# Side-chain edits in a minibinder against a MarR family regulator

The target is a MarR family transcriptional regulator.

Target sequence: MSRPRLGYLLKHANLRLSELVGAALAPYGIDGREFAVLALLDSPVPMSQLDAARRLGIDRTTMVAMVDALERKDLVRRRPHPDDRRKNVVEPTERGHRTLGGARIAVDAAEEEFLSALSGGDAGLLRDVLERLVPPPAG

Starting minibinder sequence: GYENIKILISDALEFTKEGESEKAETLYKAIPITLKARGEYEKAEEAKKIYEEAKKEGVTEENMREAAKKFMELLQ

Folding the sequences together gives this model.
């Protein structure tokens, strides 16, 4: 059988998309995982590192390391949780909000470039069927 | 409104000010793509010309600032 299996197709499509997204994020000095964390923390409701880890489906140790990296870049800060002083909330800094604003737009453009090999109808269909196959993001 | 694209231009100008003109060039590349995705095909073609001309003349502080002016004029 010469037709690639579905797993191969999904893996390589994601590798190509990740390359374009990585290039789009490079000016901002963050990678795709850091972007996802920063985007999640941009919330009107205070969020602990534990809550962020749960929403992104990653372990606590990895989340701590990612928040540390973002904090070293002055993109996020920690402060005491208003309801439980033993916890810290994590939130974007002014630089973090500005970075996220530009980064979102750059990532949107990278996705449009990825989809540009498809007709508008096929691009829309691809989004629709993928949404039916994956659980919705936490939110 | 063009507020998302103006954010990209603002970020590009800040990178240029910091001596990071290559980062500005990368952000300008997204402008014609974003305009095309919005269905603004004539502005997208003009934005593409602005980007290609700036890249061809060299990724320098002067050229990146001039490109920003041309993008802002296009969006008015």
């Amino acid at each position: 059988m010469s037709r690639p299996r579905l797993g191969y197709l999904l893996k390589h499509a994601n590798l190509r998309l990740s390359e374009l997204v990585g290039a789009a994020l490079a000016p901002y000095g963050i990678d795709g995982r850091e972007f996802a964390v920063l985007a999640l923390l941009d919330s009107p409701v205070p969020m602990s590192q534990l809550d962020a880890a749960r929403r992104l489906g990653i372990d606590r140790t990895t989340m701590v390391a990612m928040v540390d990296a973002l904090e070293r870049k002055d993109l996020v800060r920690r402060r005491p949780h208003p309801d439980d002083r033993r916890k810290n909330v994590v939130e974007p800094t002014e630089r973090g909000h500005r970075t996220l604003g530009g980064a979102r737009i750059a990532v949107d453009a990278a996705e449009e470039e990825f989809l540009s090999a498809l007709s508008g109808g096929d691009a829309g269909l691809l989004r629709d069927v993928l949404e039916r196959l994956v659980p919705p993001p936490a939110g | 409104g063009y507020e998302n694209i103006k954010i990209l231009i603002s970020d590009a100008l800040e990178f240029t000010k910091e001596g990071e003109s290559e980062k500005a060039e990368t952000l300008y590349k997204a402008i014609p793509i974003t305009l095309k995705a919005r269905g603004e095909y004539e502005k997208a073609e003009e934005a593409k010309k602005i980007y290609e001309e700036a890249k061809k003349e060299g990724v320098t502080e002067e050229n990146m600032r001039e490109a920003a002016k041309k993008f802002m004029e296009l969006l008015q």

All structures and outcomes are computed rather than measured, with each effect judged by comparing predicted interfaces.

1. Q: The starting design is the first baseline, and its N4, in helix 1, rests against target I105. What does N4F do?

A: It is predicted to impair binding. The candidate cannot be placed reliably on the target, so the contacts of F4 are unknown. A phenyl ring may be too bulky for the space asparagine occupies.

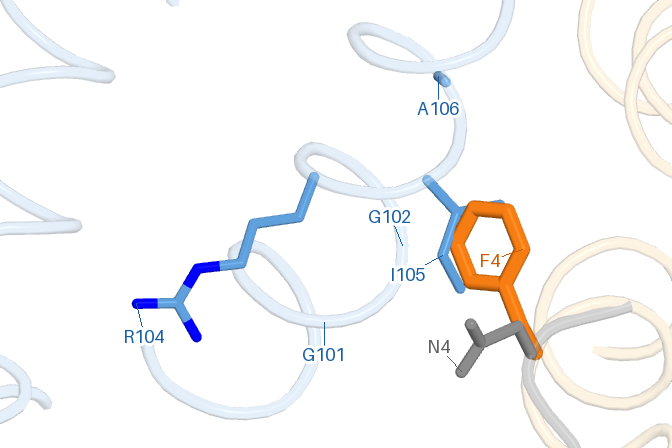
N4F laid onto the baseline pose near target G102 and I105, with the old side chain gray, the new one orange and target residues blue. These views use one predicted model apiece and draw its polar contacts as dashes; a bond that most other predictions lack is treated as absent in the text.

2. Q: Binder I7, a turn along helix 1, also touches target I105. How does the smaller side chain of I7V fare?

A: Predicted affinity is about the same, and the baseline keeps I7. Valine still reaches I105, which suggests that the extra carbon of isoleucine adds little.

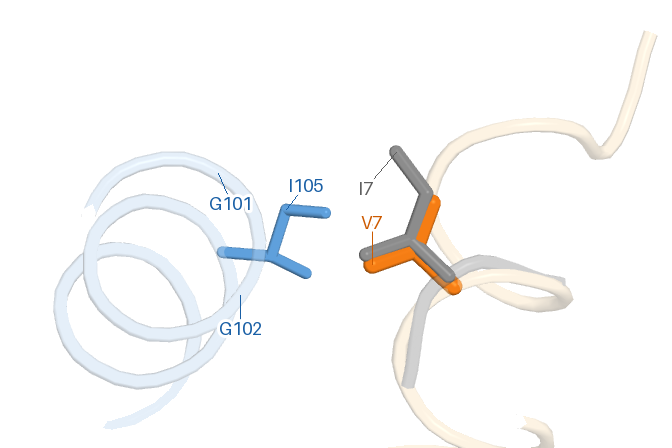
I7V beside target G101, G102 and I105.

3. Q: Binder K29, in helix 2, only grazes target E113. What follows from reversing its charge with K29D?

A: Predicted affinity falls. No dependable pose shows where D29 lies, but putting a carboxylate near E113 could turn a weak attraction into repulsion.

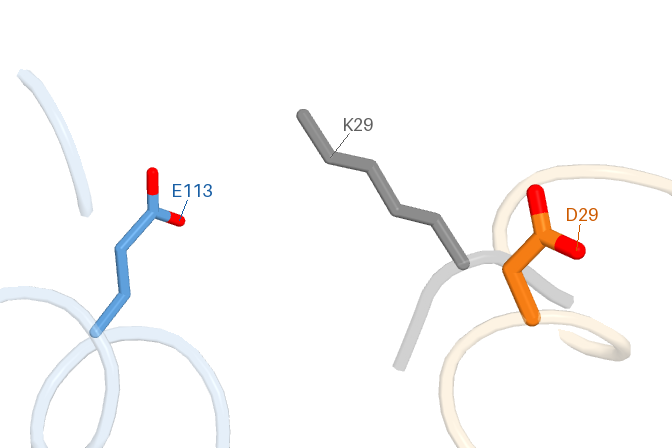
K29D with target E113.

4. Q: What happens when I7Y puts an aromatic ring in place of the binder isoleucine that meets target I105?

A: The edit is predicted to diminish binding, and the binder's placement becomes uncertain. Since valine is tolerated here, the position probably suits a compact aliphatic group better than a long ring with a polar tip.

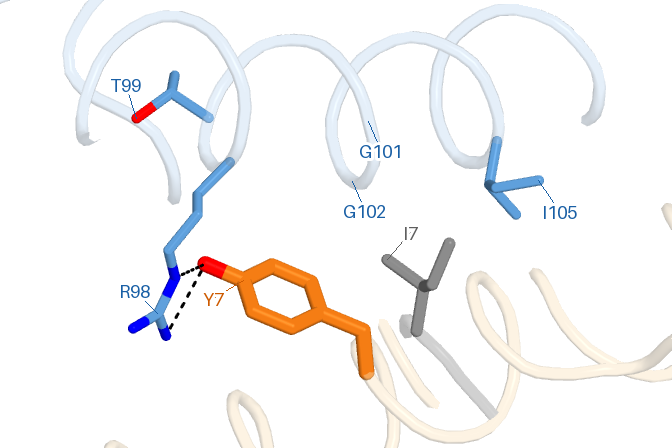
I7Y near target R98, T99, G102 and I105.

5. Q: Binder K23, in helix 2, lies against target P27. What is the effect of K23L?

A: Binding is predicted to weaken. The modelled complex is too uncertain to assign contacts to L23. Lysine can lay its flexible carbon stem against proline while keeping its charge in water, an arrangement that branched leucine may be unable to match.

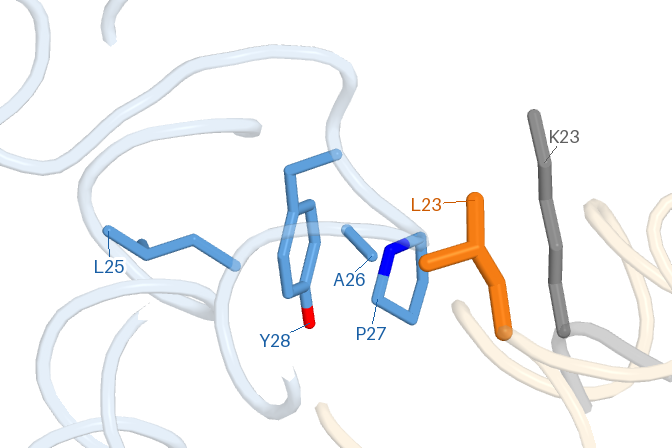
K23L superimposed on the baseline pose, with target P27 and Y28.

6. Q: N4Y replaces the binder's small amide next to target I105 with a ring that can hydrogen bond. How does this candidate compare?

A: Its predicted affinity drops below that of the baseline, and no trustworthy pose emerges. Tyrosine and phenylalanine both fare poorly here, so their shared bulk is a likelier cause than the presence or absence of a hydroxyl.

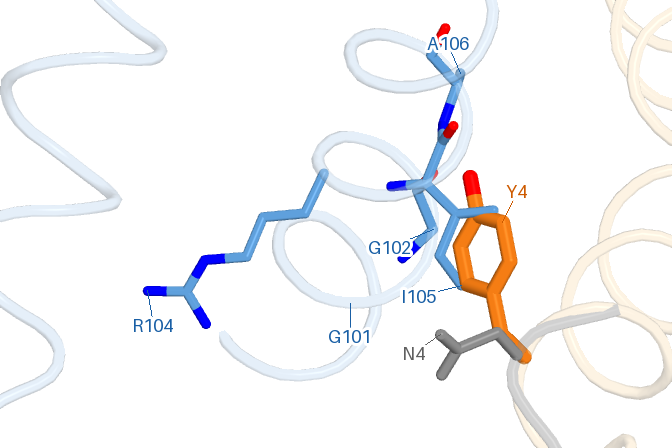
N4Y laid onto the baseline pose near target G102, R104 and I105.

7. Q: Binder F15, in helix 1, sits against target P27 and Y28. What comes of adding a hydroxyl through F15Y?

A: The addition is predicted to impair binding. Contacts for the tyrosine cannot be read with confidence. One possibility is that its hydroxyl would have to shed water near the two target rings without finding a hydrogen-bond partner.

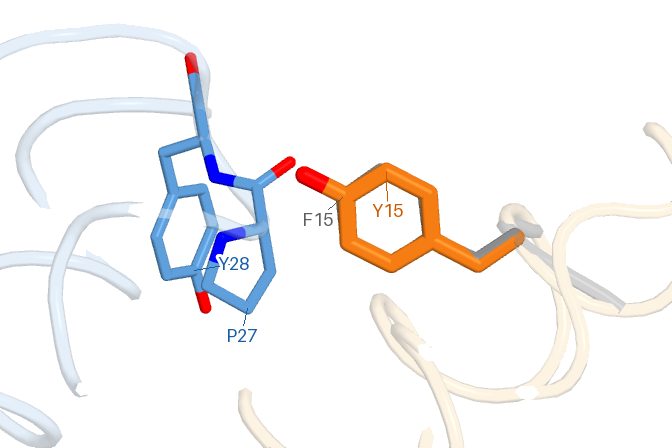
F15Y overlaid on the baseline pose beside target P27 and Y28.

8. Q: Binder T26, in helix 2, is another neighbor of target P27. How does the design respond to T26W?

A: Predicted affinity declines, and the candidate has no well-defined position on the target. Tryptophan is much larger than threonine and may hold the two surfaces apart.

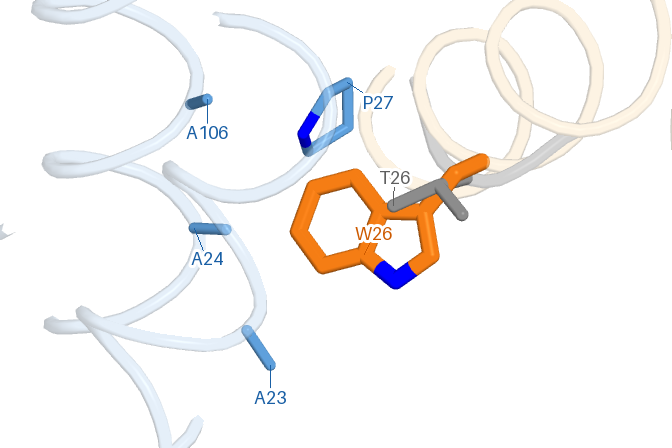
T26W with target A23, A24, P27 and A106.

9. Q: Binder A30, in helix 2, makes only glancing contact with target A109. What does the longer side chain of A30L do?

A: It is predicted to boost binding greatly, and this candidate becomes the baseline. L30 settles against target A106 and A109. Elsewhere, binder D11, the hydrogen-bond partner of target Y28, now packs against that residue too. The small target alanines probably leave a hollow that leucine can fill, burying nonpolar surface.

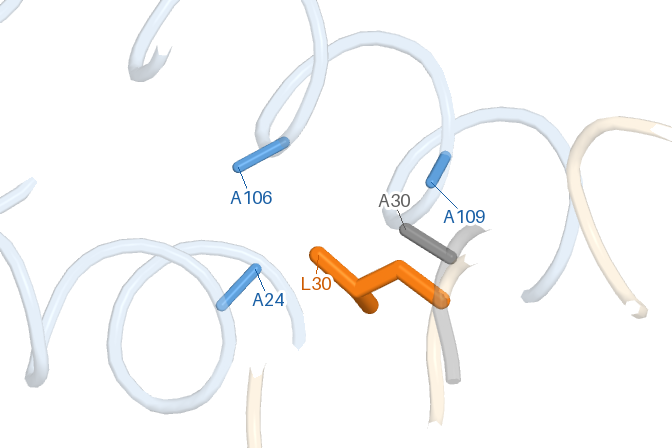
A30L facing target A24, A106 and A109.

10. Q: One turn further along helix 2, binder I33 contacts target A109. What is the result of the polar edit I33Q?

A: Predicted affinity falls, so I33 stays. Q33 lies against target E112 and E113 instead of A109. Giving up hydrophobic cover on the alanine likely costs more than contact with the glutamates returns.

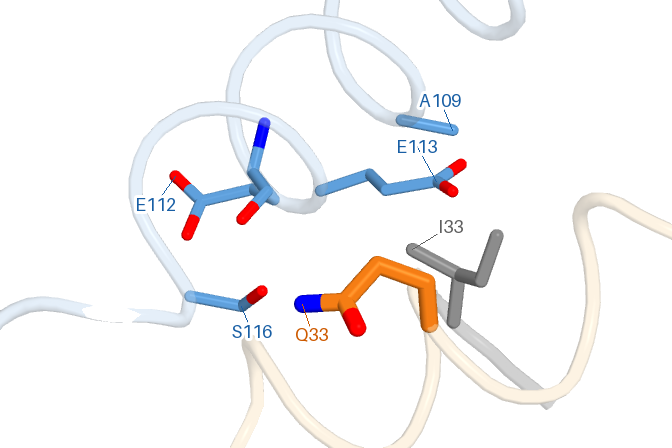
I33Q near target A109, E112 and E113.

11. Q: Binder L27, in helix 2, nestles against target P27 and Y28. How does L27M, an exchange of one hydrophobic residue for another, turn out?

A: It is predicted to impair binding severely. Without a reliable pose, the contacts of M27 remain unknown. The branched shape of leucine may fit the two rings in a way that the straight, more flexible methionine cannot.

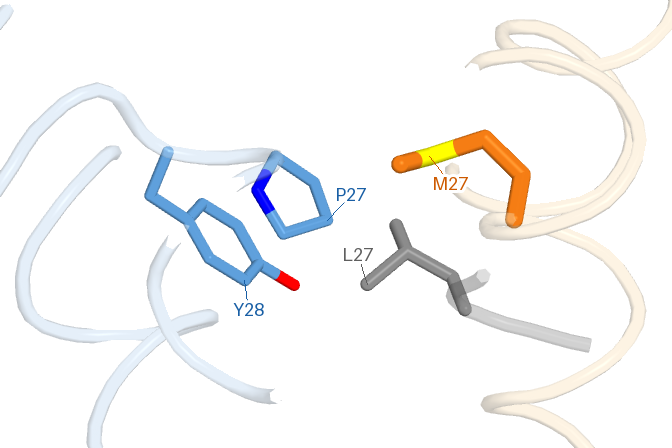
L27M beside target P27 and Y28.

12. Q: Binder L8, in helix 1, leans on target I105. What happens with L8Q?

A: Predicted affinity falls steeply, and the binder can no longer be positioned with confidence. A plausible reason is that glutamine brings an amide into a nonpolar contact, where the side chain of I105 offers it no hydrogen bond.

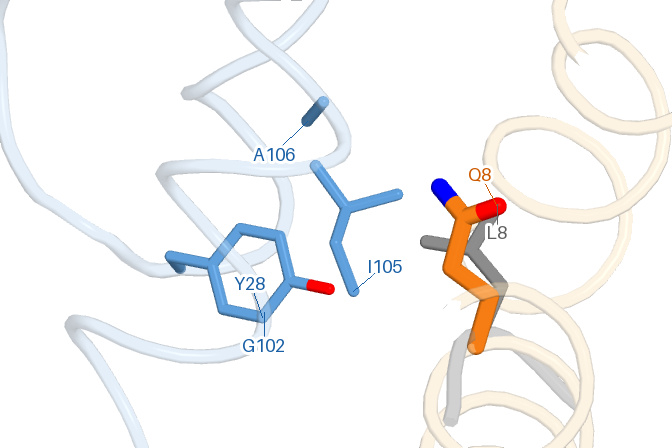
L8Q with target Y28, G102, I105 and A106.

13. Q: Binder R38, in helix 2, has no consistent contact with the target. What, if anything, does R38K change?

A: The edit is predicted to improve binding and joins A30L in the baseline. K38 keeps the positive charge and likewise has no regular partner on the target, so the contacts do not explain the gain.

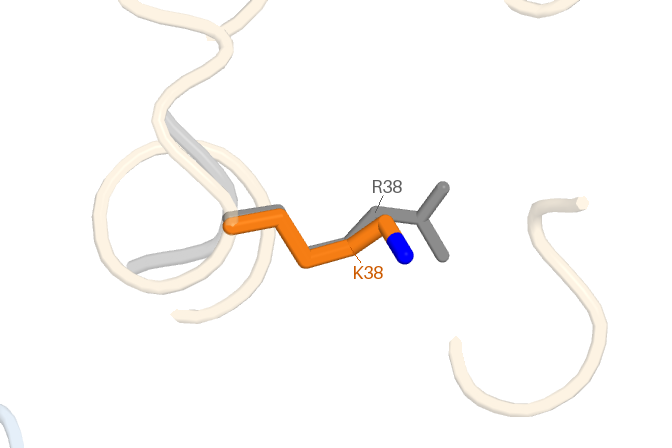
R38K, with no target residue near enough to be drawn.

14. Q: Binder N4 still rests on target I105. How does N4D, which adds a negative charge at nearly the same size, perform?

A: Predicted affinity rises, and the edit is carried forward. D4 touches I105 as asparagine did, so no new contact accounts for the rise. Aspartate avoids the bulk of the rings tried here, and its charge may stabilize the start of helix 1, where acidic residues are often favorable.

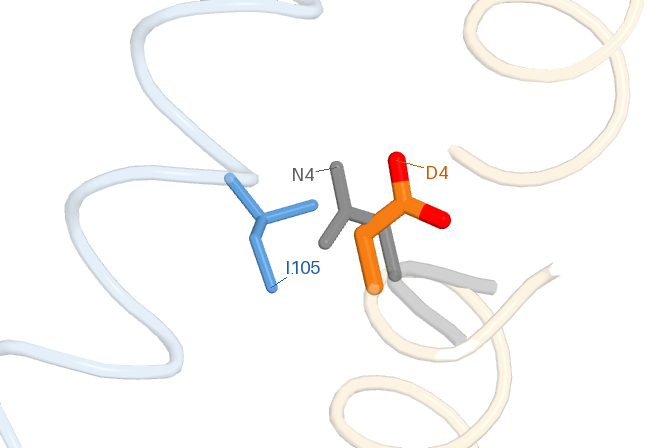
N4D next to target I105.

15. Q: L8M swaps the binder leucine on target I105 for an unbranched nonpolar side chain. Where does that leave the candidate?

A: It trails the baseline in predicted affinity. M8 still meets I105, so the difference may lie in how snugly it fits. Taken with L8Q, this suggests that the position favors both the hydrophobicity and the shape of leucine.

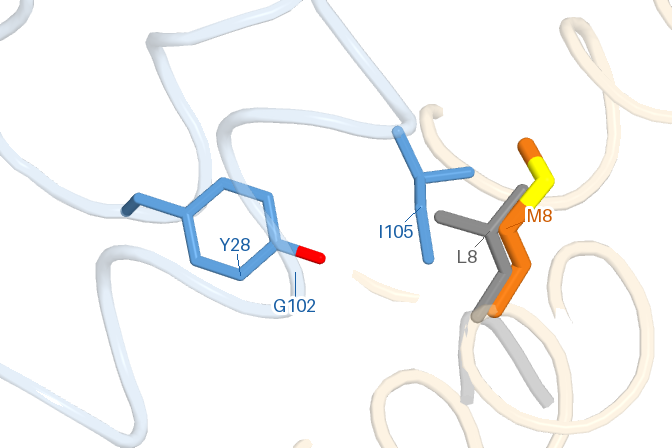
L8M near target Y28, G102 and I105.

16. Q: In the current baseline, binder L30 touches target A24, A106 and A109. What does switching to its isomer with L30I do?

A: The switch is predicted to diminish binding. I30 keeps the contact with A106 but loses A24 and A109. Isoleucine branches nearer the backbone and, like the original alanine, apparently cannot span the patch that the forked tip of leucine covers.

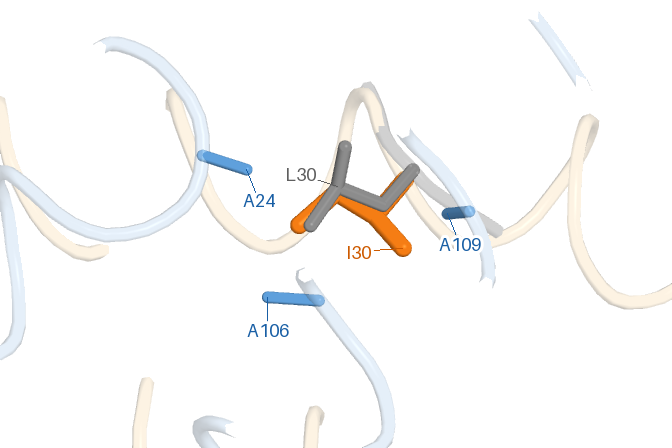
L30I facing target A24, A106 and A109.

17. Q: Binder K23 continues to lie on target P27. How does K23L fare now that the baseline carries N4D, A30L and R38K?

A: Predicted affinity drops sharply, and K23 is retained. L23 still touches P27, but binder F15 loses its contact with target Y28. Leucine may disturb the packing of its neighbors, which would also fit its earlier result.

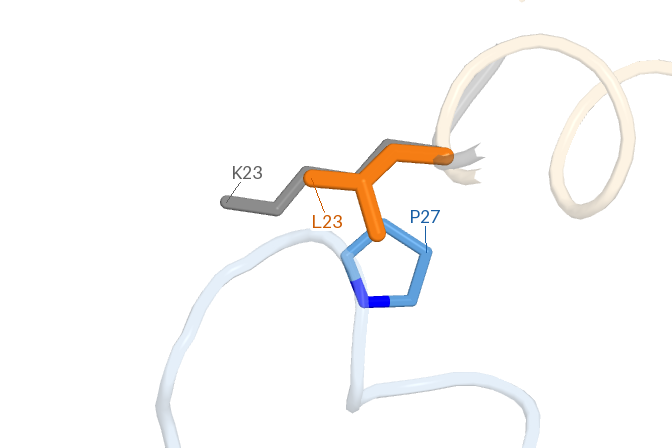
K23L beside target P27.

18. Q: Binder T34, in helix 2, just brushes target A109. What is the effect of T34L?

A: It is predicted to improve binding and is taken into the baseline. L34 packs against target D108 and A109. Leucine reaches further than threonine and probably extends the nonpolar surface that binder L30 and I33 present to A109.

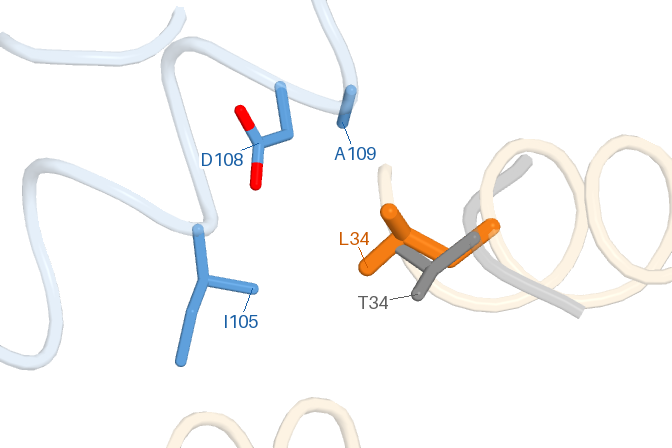
T34L with target I105, D108 and A109.

The best design overall combines N4D, A30L, T34L and R38K. Its predicted affinity is far above that of the starting design, and its interface is modelled with confidence.

Final sequence: GYEDIKILISDALEFTKEGESEKAETLYKLIPILLKAKGEYEKAEEAKKIYEEAKKEGVTEENMREAAKKFMELLQ

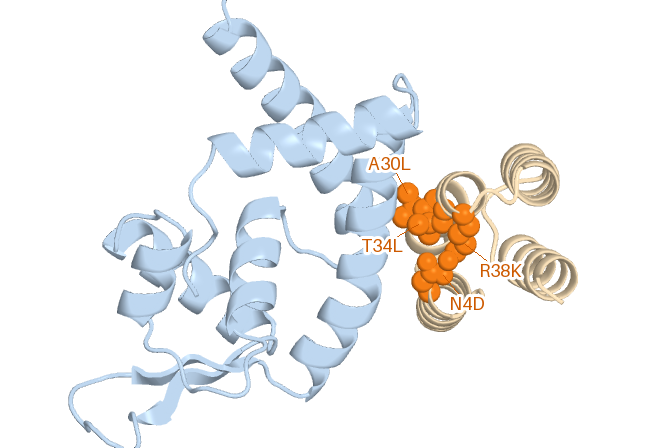
The whole final complex, with the target pale blue, the binder pale orange and the side chains changed by N4D, A30L, T34L and R38K as orange spheres.

Against this target, the predictions favor a binder that lays closely fitting, mostly aliphatic side chains over three neighboring patches. The first is formed by target A24, A106 and A109, whose short side chains appear to leave room for larger partners. Leucine at binder position 30 spans them better than alanine or isoleucine does. Binder I33 and L34 add cover on A109 and reach target E113 and D108 respectively, while the unedited binder A37 meets target E112.

The second patch is target I105, held by binder positions 4, 7 and 8. Position 4 favors a small polar residue, with aspartate the best of those tried. Position 7 accepts isoleucine or valine, and position 8 prefers leucine. The third patch, target P27 and Y28, is best served by the binder's original F15, K23, T26 and L27, alongside a hydrogen bond from binder D11 to Y28 that no edit tests. Outside these patches, lysine is favored over arginine at binder position 38, for no evident structural reason.

The predictions argue against large rings at binder positions 4, 7 and 26, added polarity at 8, 15 and 33, and an acid at 29 near target E113. They also disfavor leucine at 23, methionine at 8 or 27, and isoleucine at 30. Hydrophobicity alone therefore seems insufficient: it is predicted to help where a short side chain scarcely reaches the target and the replacement has the shape to close the gap.